# Designing a nanobody against a Streptomyces effector-associated domain

The target was an effector-associated domain-containing protein from an unclassified Streptomyces.

Target sequence: MDDRDDDPSLRRGRGRPDHEWQRVVVQALTASPVLADRSARAMLVELVGDVLGRPVHLREQATVPLQFLELVRFCVREDGGLPALAHAVRTVAGDGLTADTVGEQVRKFLEAVAPGRAGER

Starting nanobody, numbered sequentially along the chain: EVQLVESGGGLVQPGGSLRLSCAASDYLSNLLAVGWYRQAPGKGREFVAAISRSSITSYADSVKGRFTISRDNSKNTVYLQMNSLRAEDTAVYYCAAPSRRDYDTDYWGQGTQVTVSS

Predicted structure:
């Protein structure tokens, strides 16, 4: 028996993206010259919490990309967290490729999971 | 509504210094952060520096080591000290503060011109 007869890659093209959008966001954050600075990353976390109106407590991670992933996953779990992240990135790092990439990925994810969007998945 | 007013721009020679001010109509402690941005003719708006409510700072690579952002809550003012100015620093400089209620809306000043020319 060979499961490859059903080509599972074609059957997984619907619905919410797995973790690819998170990887794109983490790569964009990691590539930001502004966010290479520890102070700027601390400001980003503070501003996310200020936008949400509640503190952000993240487990310390061994690398900068893993620390960004922890922030992204926190924002996925929090109501309003992903829009807050997109807003905070634009504030801390300014308009440009990083902010545009993060904003686009957040927008696409939220549209993909929004209930009641008929005909637009 | 928050009003932001920039001042301190002008004409300066390369290597010179200027200090920009951003006066806010609301208490600075009510603003989540204040940032400086700049726009040269024909170019998009570029991040320069930002300072958070707790005075954490961030800088664009192009200005790090030359520019210093600071705040004085008693004067409701954020400053951008610009040293070792270069021709590429020529731009209109704007201060901005994010809106807590609308993720896509920021409060912006009208801008102040900085021109670095020999």

All structures and outcomes here are computed predictions, not experimental measurements.

## 1. P98→A

With P98→A in CDR3, predicted binding stayed level. Proline had packed against target H87 and T91, whereas alanine only grazed H87. New packing elsewhere, of binder A33 on target L47 and binder S58 on target M43, may have compensated. The starting design remained the parent.

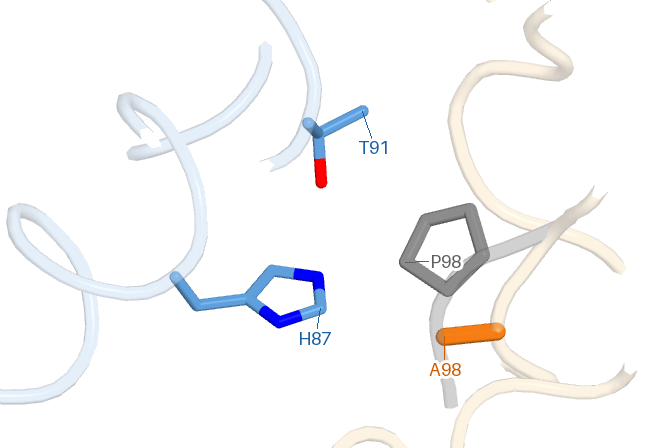
P98→A beside target H87 and T91, with the old side chain gray, the new one orange and target residues blue. Only one of the repeated predictions is pictured each time, with dashes for its possible hydrogen bonds; the text counts only contacts that most of the models share.

## 2. S99→E and R100→N

These CDR3 substitutions were predicted to strongly disfavor complex formation and were dropped. The backbone of S99 had hydrogen-bonded to target H87, and R100 had brushed target D50. The variant could not be placed reliably. A more negative loop may suit the acidic D50 poorly, but neither substitution was isolated.

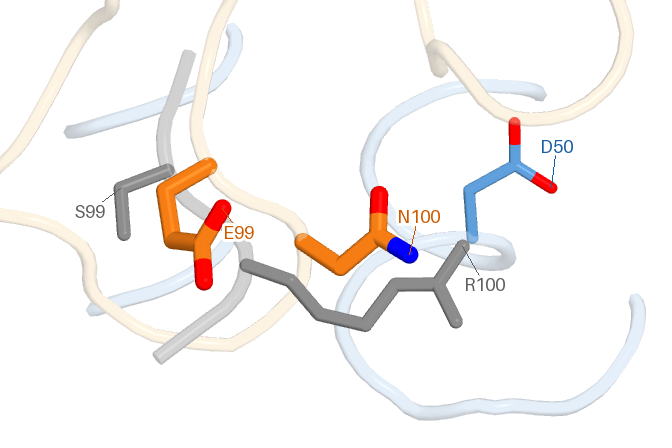
S99→E and R100→N, shown with target D50.

## 3. Y103→W

The Y103→W variant was predicted to bind about as well as the parent, which stayed in place. Tryptophan preserved this CDR3 position's packing on target V51, P83 and H87 and its backbone hydrogen bond to H87, adding another to target R90. The larger ring fit without evident benefit.

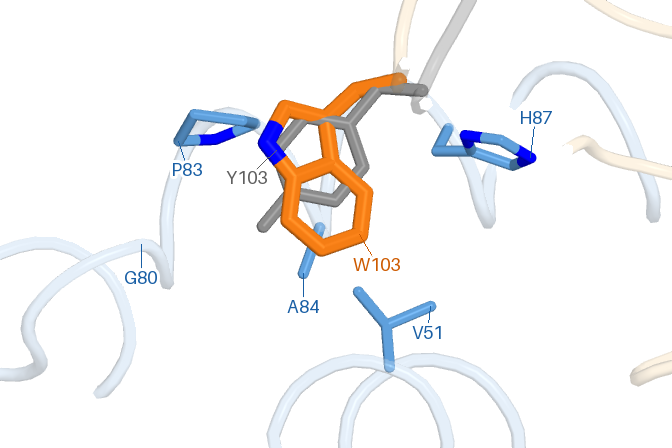
Y103→W among target V51, P83 and H87.

## 4. A50→S

With A50→S in CDR2, predicted binding fell sharply, and the parent was kept. Alanine had rested against target M43, while the serine variant had no dependable pose. A hydroxyl may be costly to bury beside that nonpolar methionine.

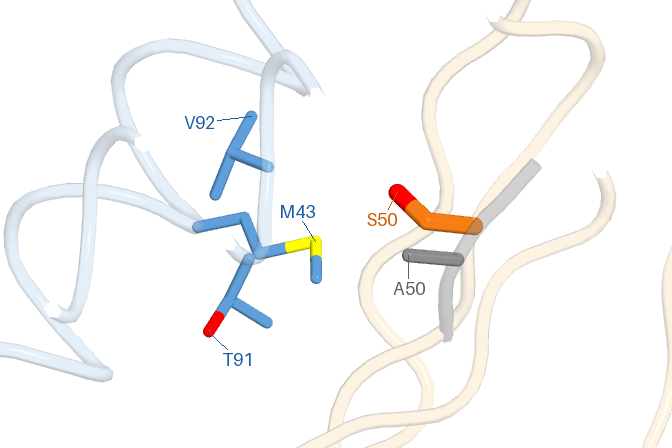
A50→S near target M43, T91 and V92.

## 5. L32→Q and S52→E

This pair was expected to strongly disfavor the complex and was discarded. In CDR1, L32 had packed on target L47, D50 and V51. In CDR2, S52 had touched target M43 and hydrogen-bonded to target E46. The new binding geometry was uncertain. Glutamate could repel E46, and glutamine could weaken the nonpolar packing, so either might be responsible.

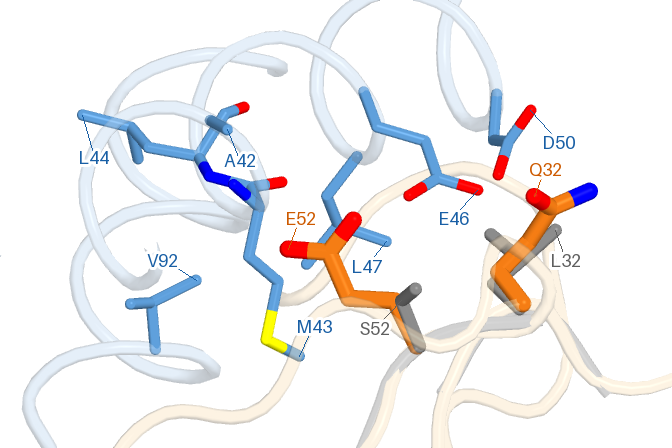
L32→Q and S52→E laid onto the parent's pose, near target M43, E46, L47 and D50.

## 6. Y103→T

The Y103→T variant was predicted to bind worse and was not kept. Threonine is much shorter than the tyrosine that had lain against target V51, P83 and H87, but with no trustworthy model of the complex, the cause remained open.

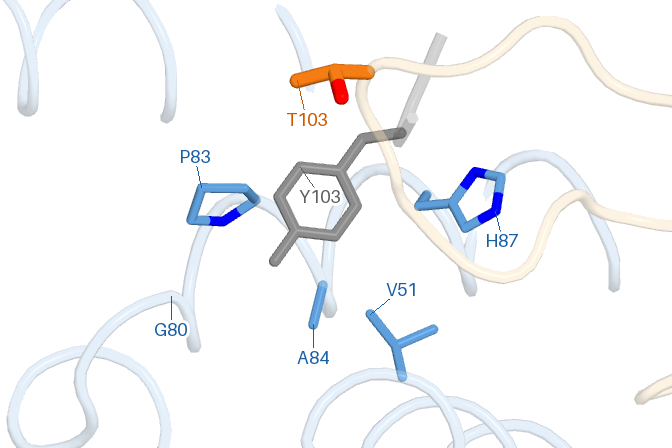
Y103→T with target V51, P83 and H87.

## 7. S54→Y

With S54→Y in CDR2, computed binding dropped steeply, leaving the parent unchanged. Serine had hydrogen-bonded to target E46 through both backbone and side chain. No convincing pose emerged for tyrosine, whose hydroxyl probably sits too far out to do the same job.

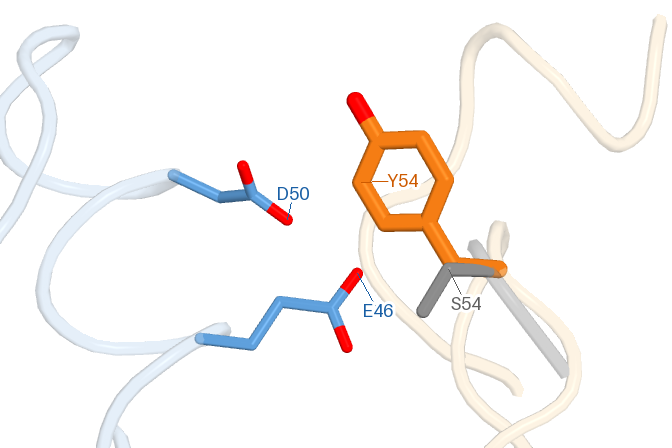
S54→Y laid onto the parent's pose, beside target E46 and D50.

## 8. L32→M and Y103→N

Together, these substitutions were predicted to leave complex formation about unchanged, and the parent stayed. Methionine retained leucine's packing on target D50 and V51 but not L47. Asparagine held none of tyrosine's contacts steadily, and binder P98 lost its packing on target H87. The contacts do not explain this tolerance, but a ring at 103 was apparently dispensable here.

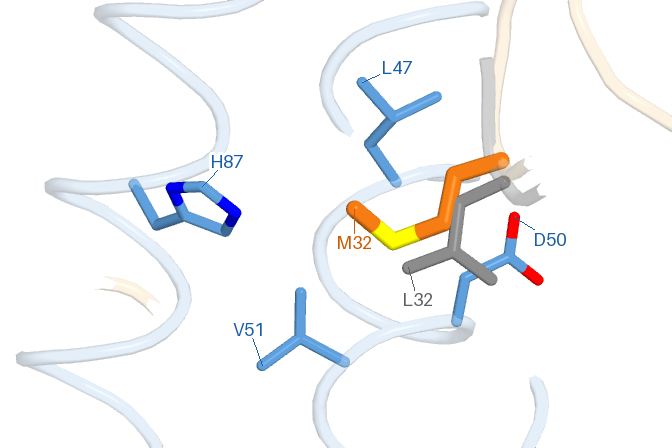
L32→M near target L47, D50 and V51.

## 9. R53→S and P98→V

This variant was predicted to bind far worse and was set aside. R53 in CDR2 had formed a salt bridge with target D50, and P98 had packed on target H87 and T91. The resulting pose was unresolved. Serine cannot supply the charge, and valine could reshape CDR3, but their effects could not be separated.

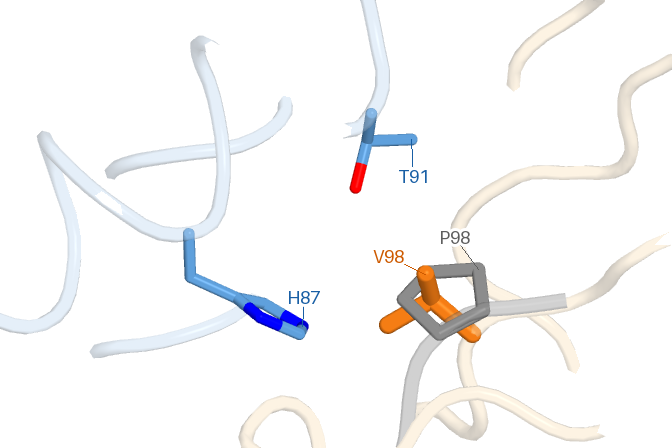
P98→V laid onto the parent's pose, with target H87 and T91.

## 10. T57→S

With T57→S in CDR2, predicted binding rose substantially, and this variant became the parent. Serine kept threonine's backbone hydrogen bond to target S39, and the differences appeared elsewhere. Binder S58 gained packing on target V92, binder Y37 exchanged a hydrogen bond to the target's T91 backbone for packing on G94, and binder A50 lost its packing on target M43. Removing a methyl group may have let the nanobody settle differently, though the contacts hardly explain so large a gain.

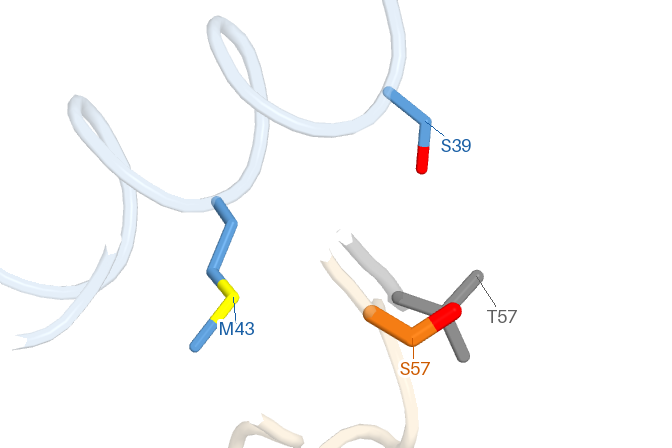
T57→S beside target S39 and M43.

## 11. S99→G

S99→G was computed to strongly disfavor complex formation and was not adopted. In this parent, S99 only skimmed target H87, so there was little direct contact to lose. The variant had no well-defined pose. Glycine may have loosened CDR3, but the contacts offer no explanation.

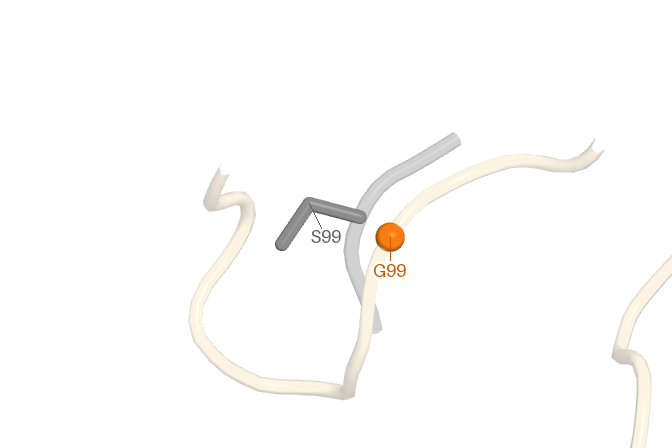
S99→G, with no target residue close enough to draw.

## 12. A33→W and Y59→L

This variant was predicted to bind much more weakly, so the parent stayed. A33 in CDR1 had lightly touched target M43, L47 and T91, while Y59 in CDR2 had grazed target V34. The complex could not be modelled with confidence. Tryptophan might crowd the space alanine occupied, although the leucine could also have contributed.

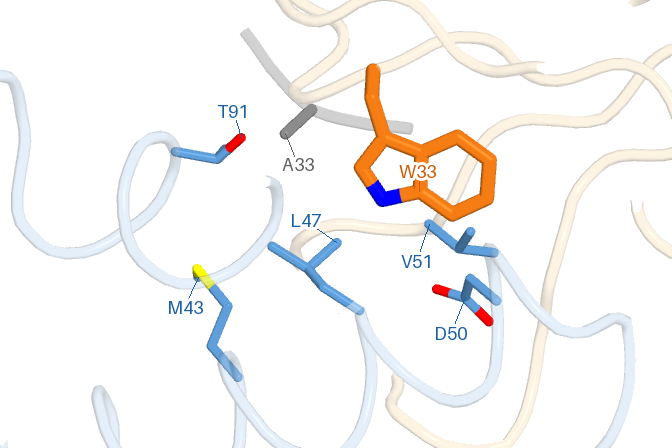
A33→W among target M43, L47 and T91.

## 13. S99→G and D106→Y

With both CDR3 substitutions in place, predicted binding rose, making this the new parent. D106 had made no lasting target contact, whereas tyrosine packed on target R90 and hydrogen-bonded to target T91. G99 lost serine's faint touch on target H87. Binder K64 gained a salt bridge with target D37, while binder Y37 and Y103 lost packing on target G94 and P83, respectively.

Since S99→G alone had fared badly on the same parent, the credit points to Y106, whose ring and hydroxyl plausibly gave the loop a new anchor.

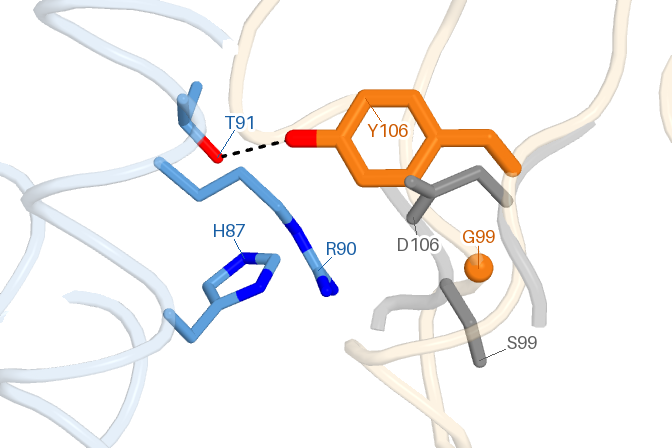
S99→G and D106→Y with target H87, R90 and T91.

## 14. S54→G and Y103→F

This pair was predicted to strongly disfavor the complex and was dropped. Each substitution removed a hydroxyl: S54's had bonded to target E46, and Y103's belonged to a ring resting on target V51 and H87. No reliable pose was found. Losing the E46 bond would fit the S54→Y result, but phenylalanine could not be cleared.

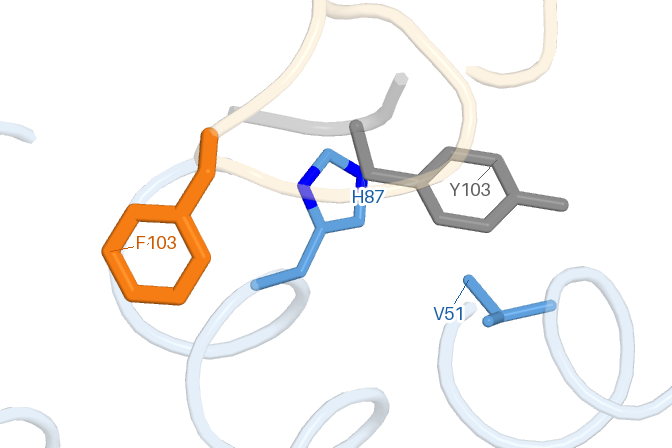
Y103→F laid onto the parent's pose, beside target V51 and H87.

## 15. P98→A

On the current parent, the P98→A variant was predicted to bind far worse and was not kept. Proline had packed on target H87, while alanine leaned on target T91. Binder L32, A33 and A50 gained packing on target V51, L47 and M43, respectively, but framework F47 lost its hold on target V92, A93 and G94.

This substitution had been neutral in the starting design. With glycine now next door, proline's rigidity may have mattered more.

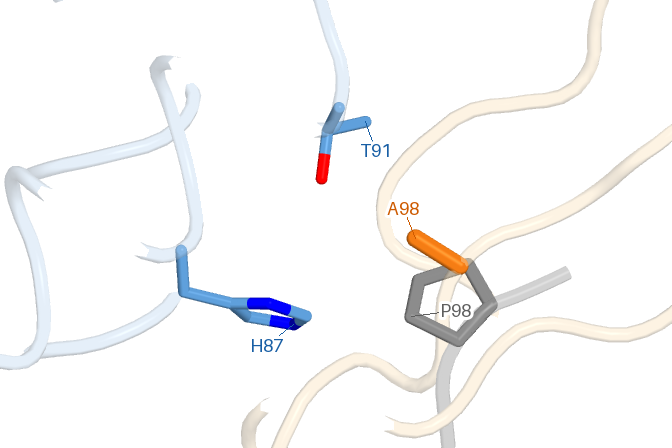
P98→A with target H87 and T91.

## 16. S58→T and Y103→Q

With these substitutions, modelled binding fell sharply, and the parent stayed. S58 in CDR2 had packed on target A40 and V92 and hydrogen-bonded to the V92 backbone. The variant's placement was uncertain. Threonine's extra methyl might crowd that spot, or glutamine might poorly replace Y103 against target V51 and H87.

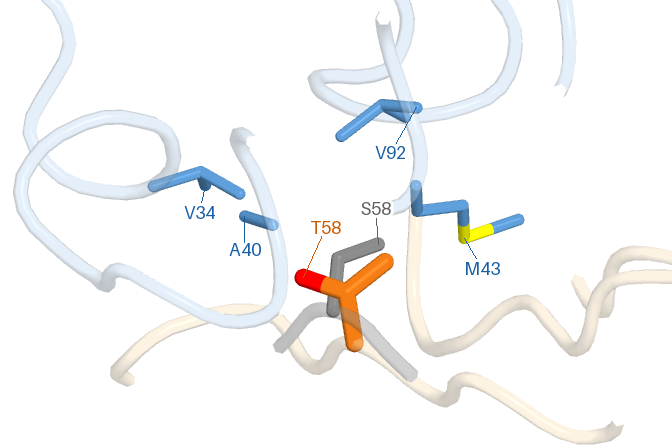
S58→T among target V34, A40, M43 and V92.

## 17. I51→R and Y103→W

This combination was expected to strongly disfavor complex formation and was discarded. I51 in CDR2 had only marginal contact with target M43, and the variant yielded no credible pose. Tryptophan had been tolerated against target V51 and H87, albeit in a different parent. Suspicion therefore leans toward arginine, at a position that usually points into a nanobody's core.

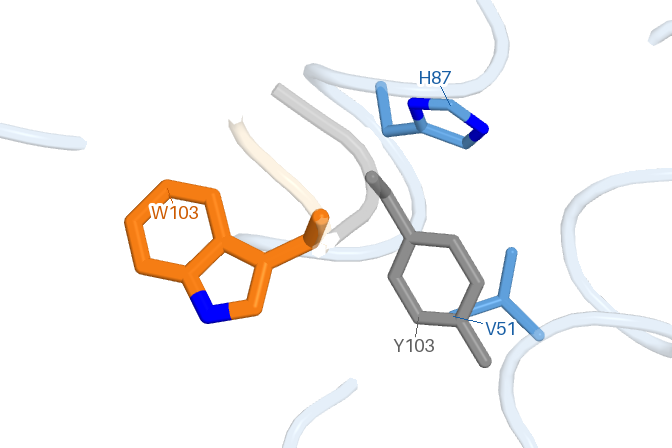
Y103→W laid onto the parent's pose, near target V51 and H87.

## 18. I56→N

The I56→N variant was predicted to bind better and was carried forward. This CDR2 isoleucine had packed on target S39, A42 and M43. Asparagine kept the A42 and M43 packing and added a hydrogen bond to target E46, suggesting that an amide suits this partly polar surface. Binder A33 also gained packing on target L47, and the backbone of binder S57 hydrogen-bonded to that of target A40.

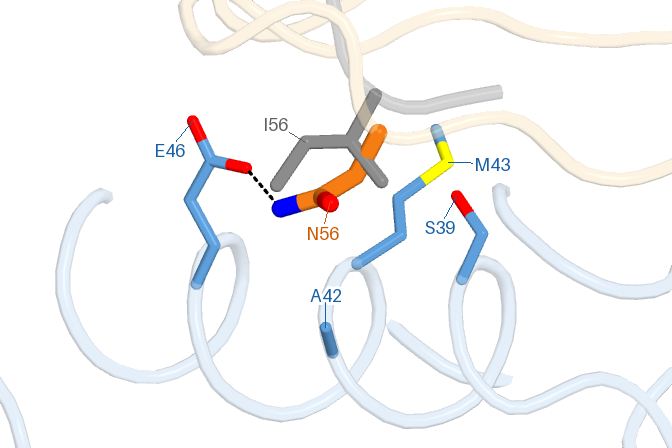
I56→N beside target S39, A42, M43 and E46.

## The resulting design

The best design carried I56→N, T57→S, S99→G and D106→Y. It had a confidently modelled interface and was predicted to bind far better than the start.

Final sequence: EVQLVESGGGLVQPGGSLRLSCAASDYLSNLLAVGWYRQAPGKGREFVAAISRSSNSSYADSVKGRFTISRDNSKNTVYLQMNSLRAEDTAVYYCAAPGRRDYDTYYWGQGTQVTVSS

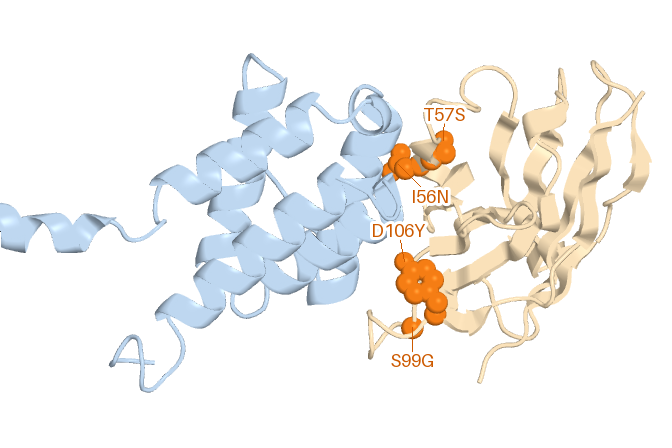
The final complex, with the target pale blue, the binder pale orange and the changed side chains as orange spheres.

## What this target wants

The predictions favor a CDR2 of compact polar residues along the helical target surface from S39 to D50. Binder S52, S54 and N56 hydrogen-bond to target E46, and R53 supplies a positive charge for target D50. Serine is preferred to threonine at binder position 57, whose backbone meets target S39 and A40, while binder S58 fits against target V92.

Nonpolar contacts flank these bonds: binder L32 on target D50, A33 on target L47, and F47 on target V92 through G94. Framework K64 pairs with target D37. In CDR3, the predictions favor tyrosine at 106 to reach target T91, and proline at 98 beside target H87, particularly when 99 is glycine. Y103 covers target V51 and H87, though the starting design tolerated some replacements there.

The clearest things to avoid are serine at binder position 50, tyrosine at 54 and glycine at 99 without Y106. Paired substitutions also caution, less firmly, against acid near target E46 and D50, removing binder R53, and extra bulk at binder positions 33, 51 and 58.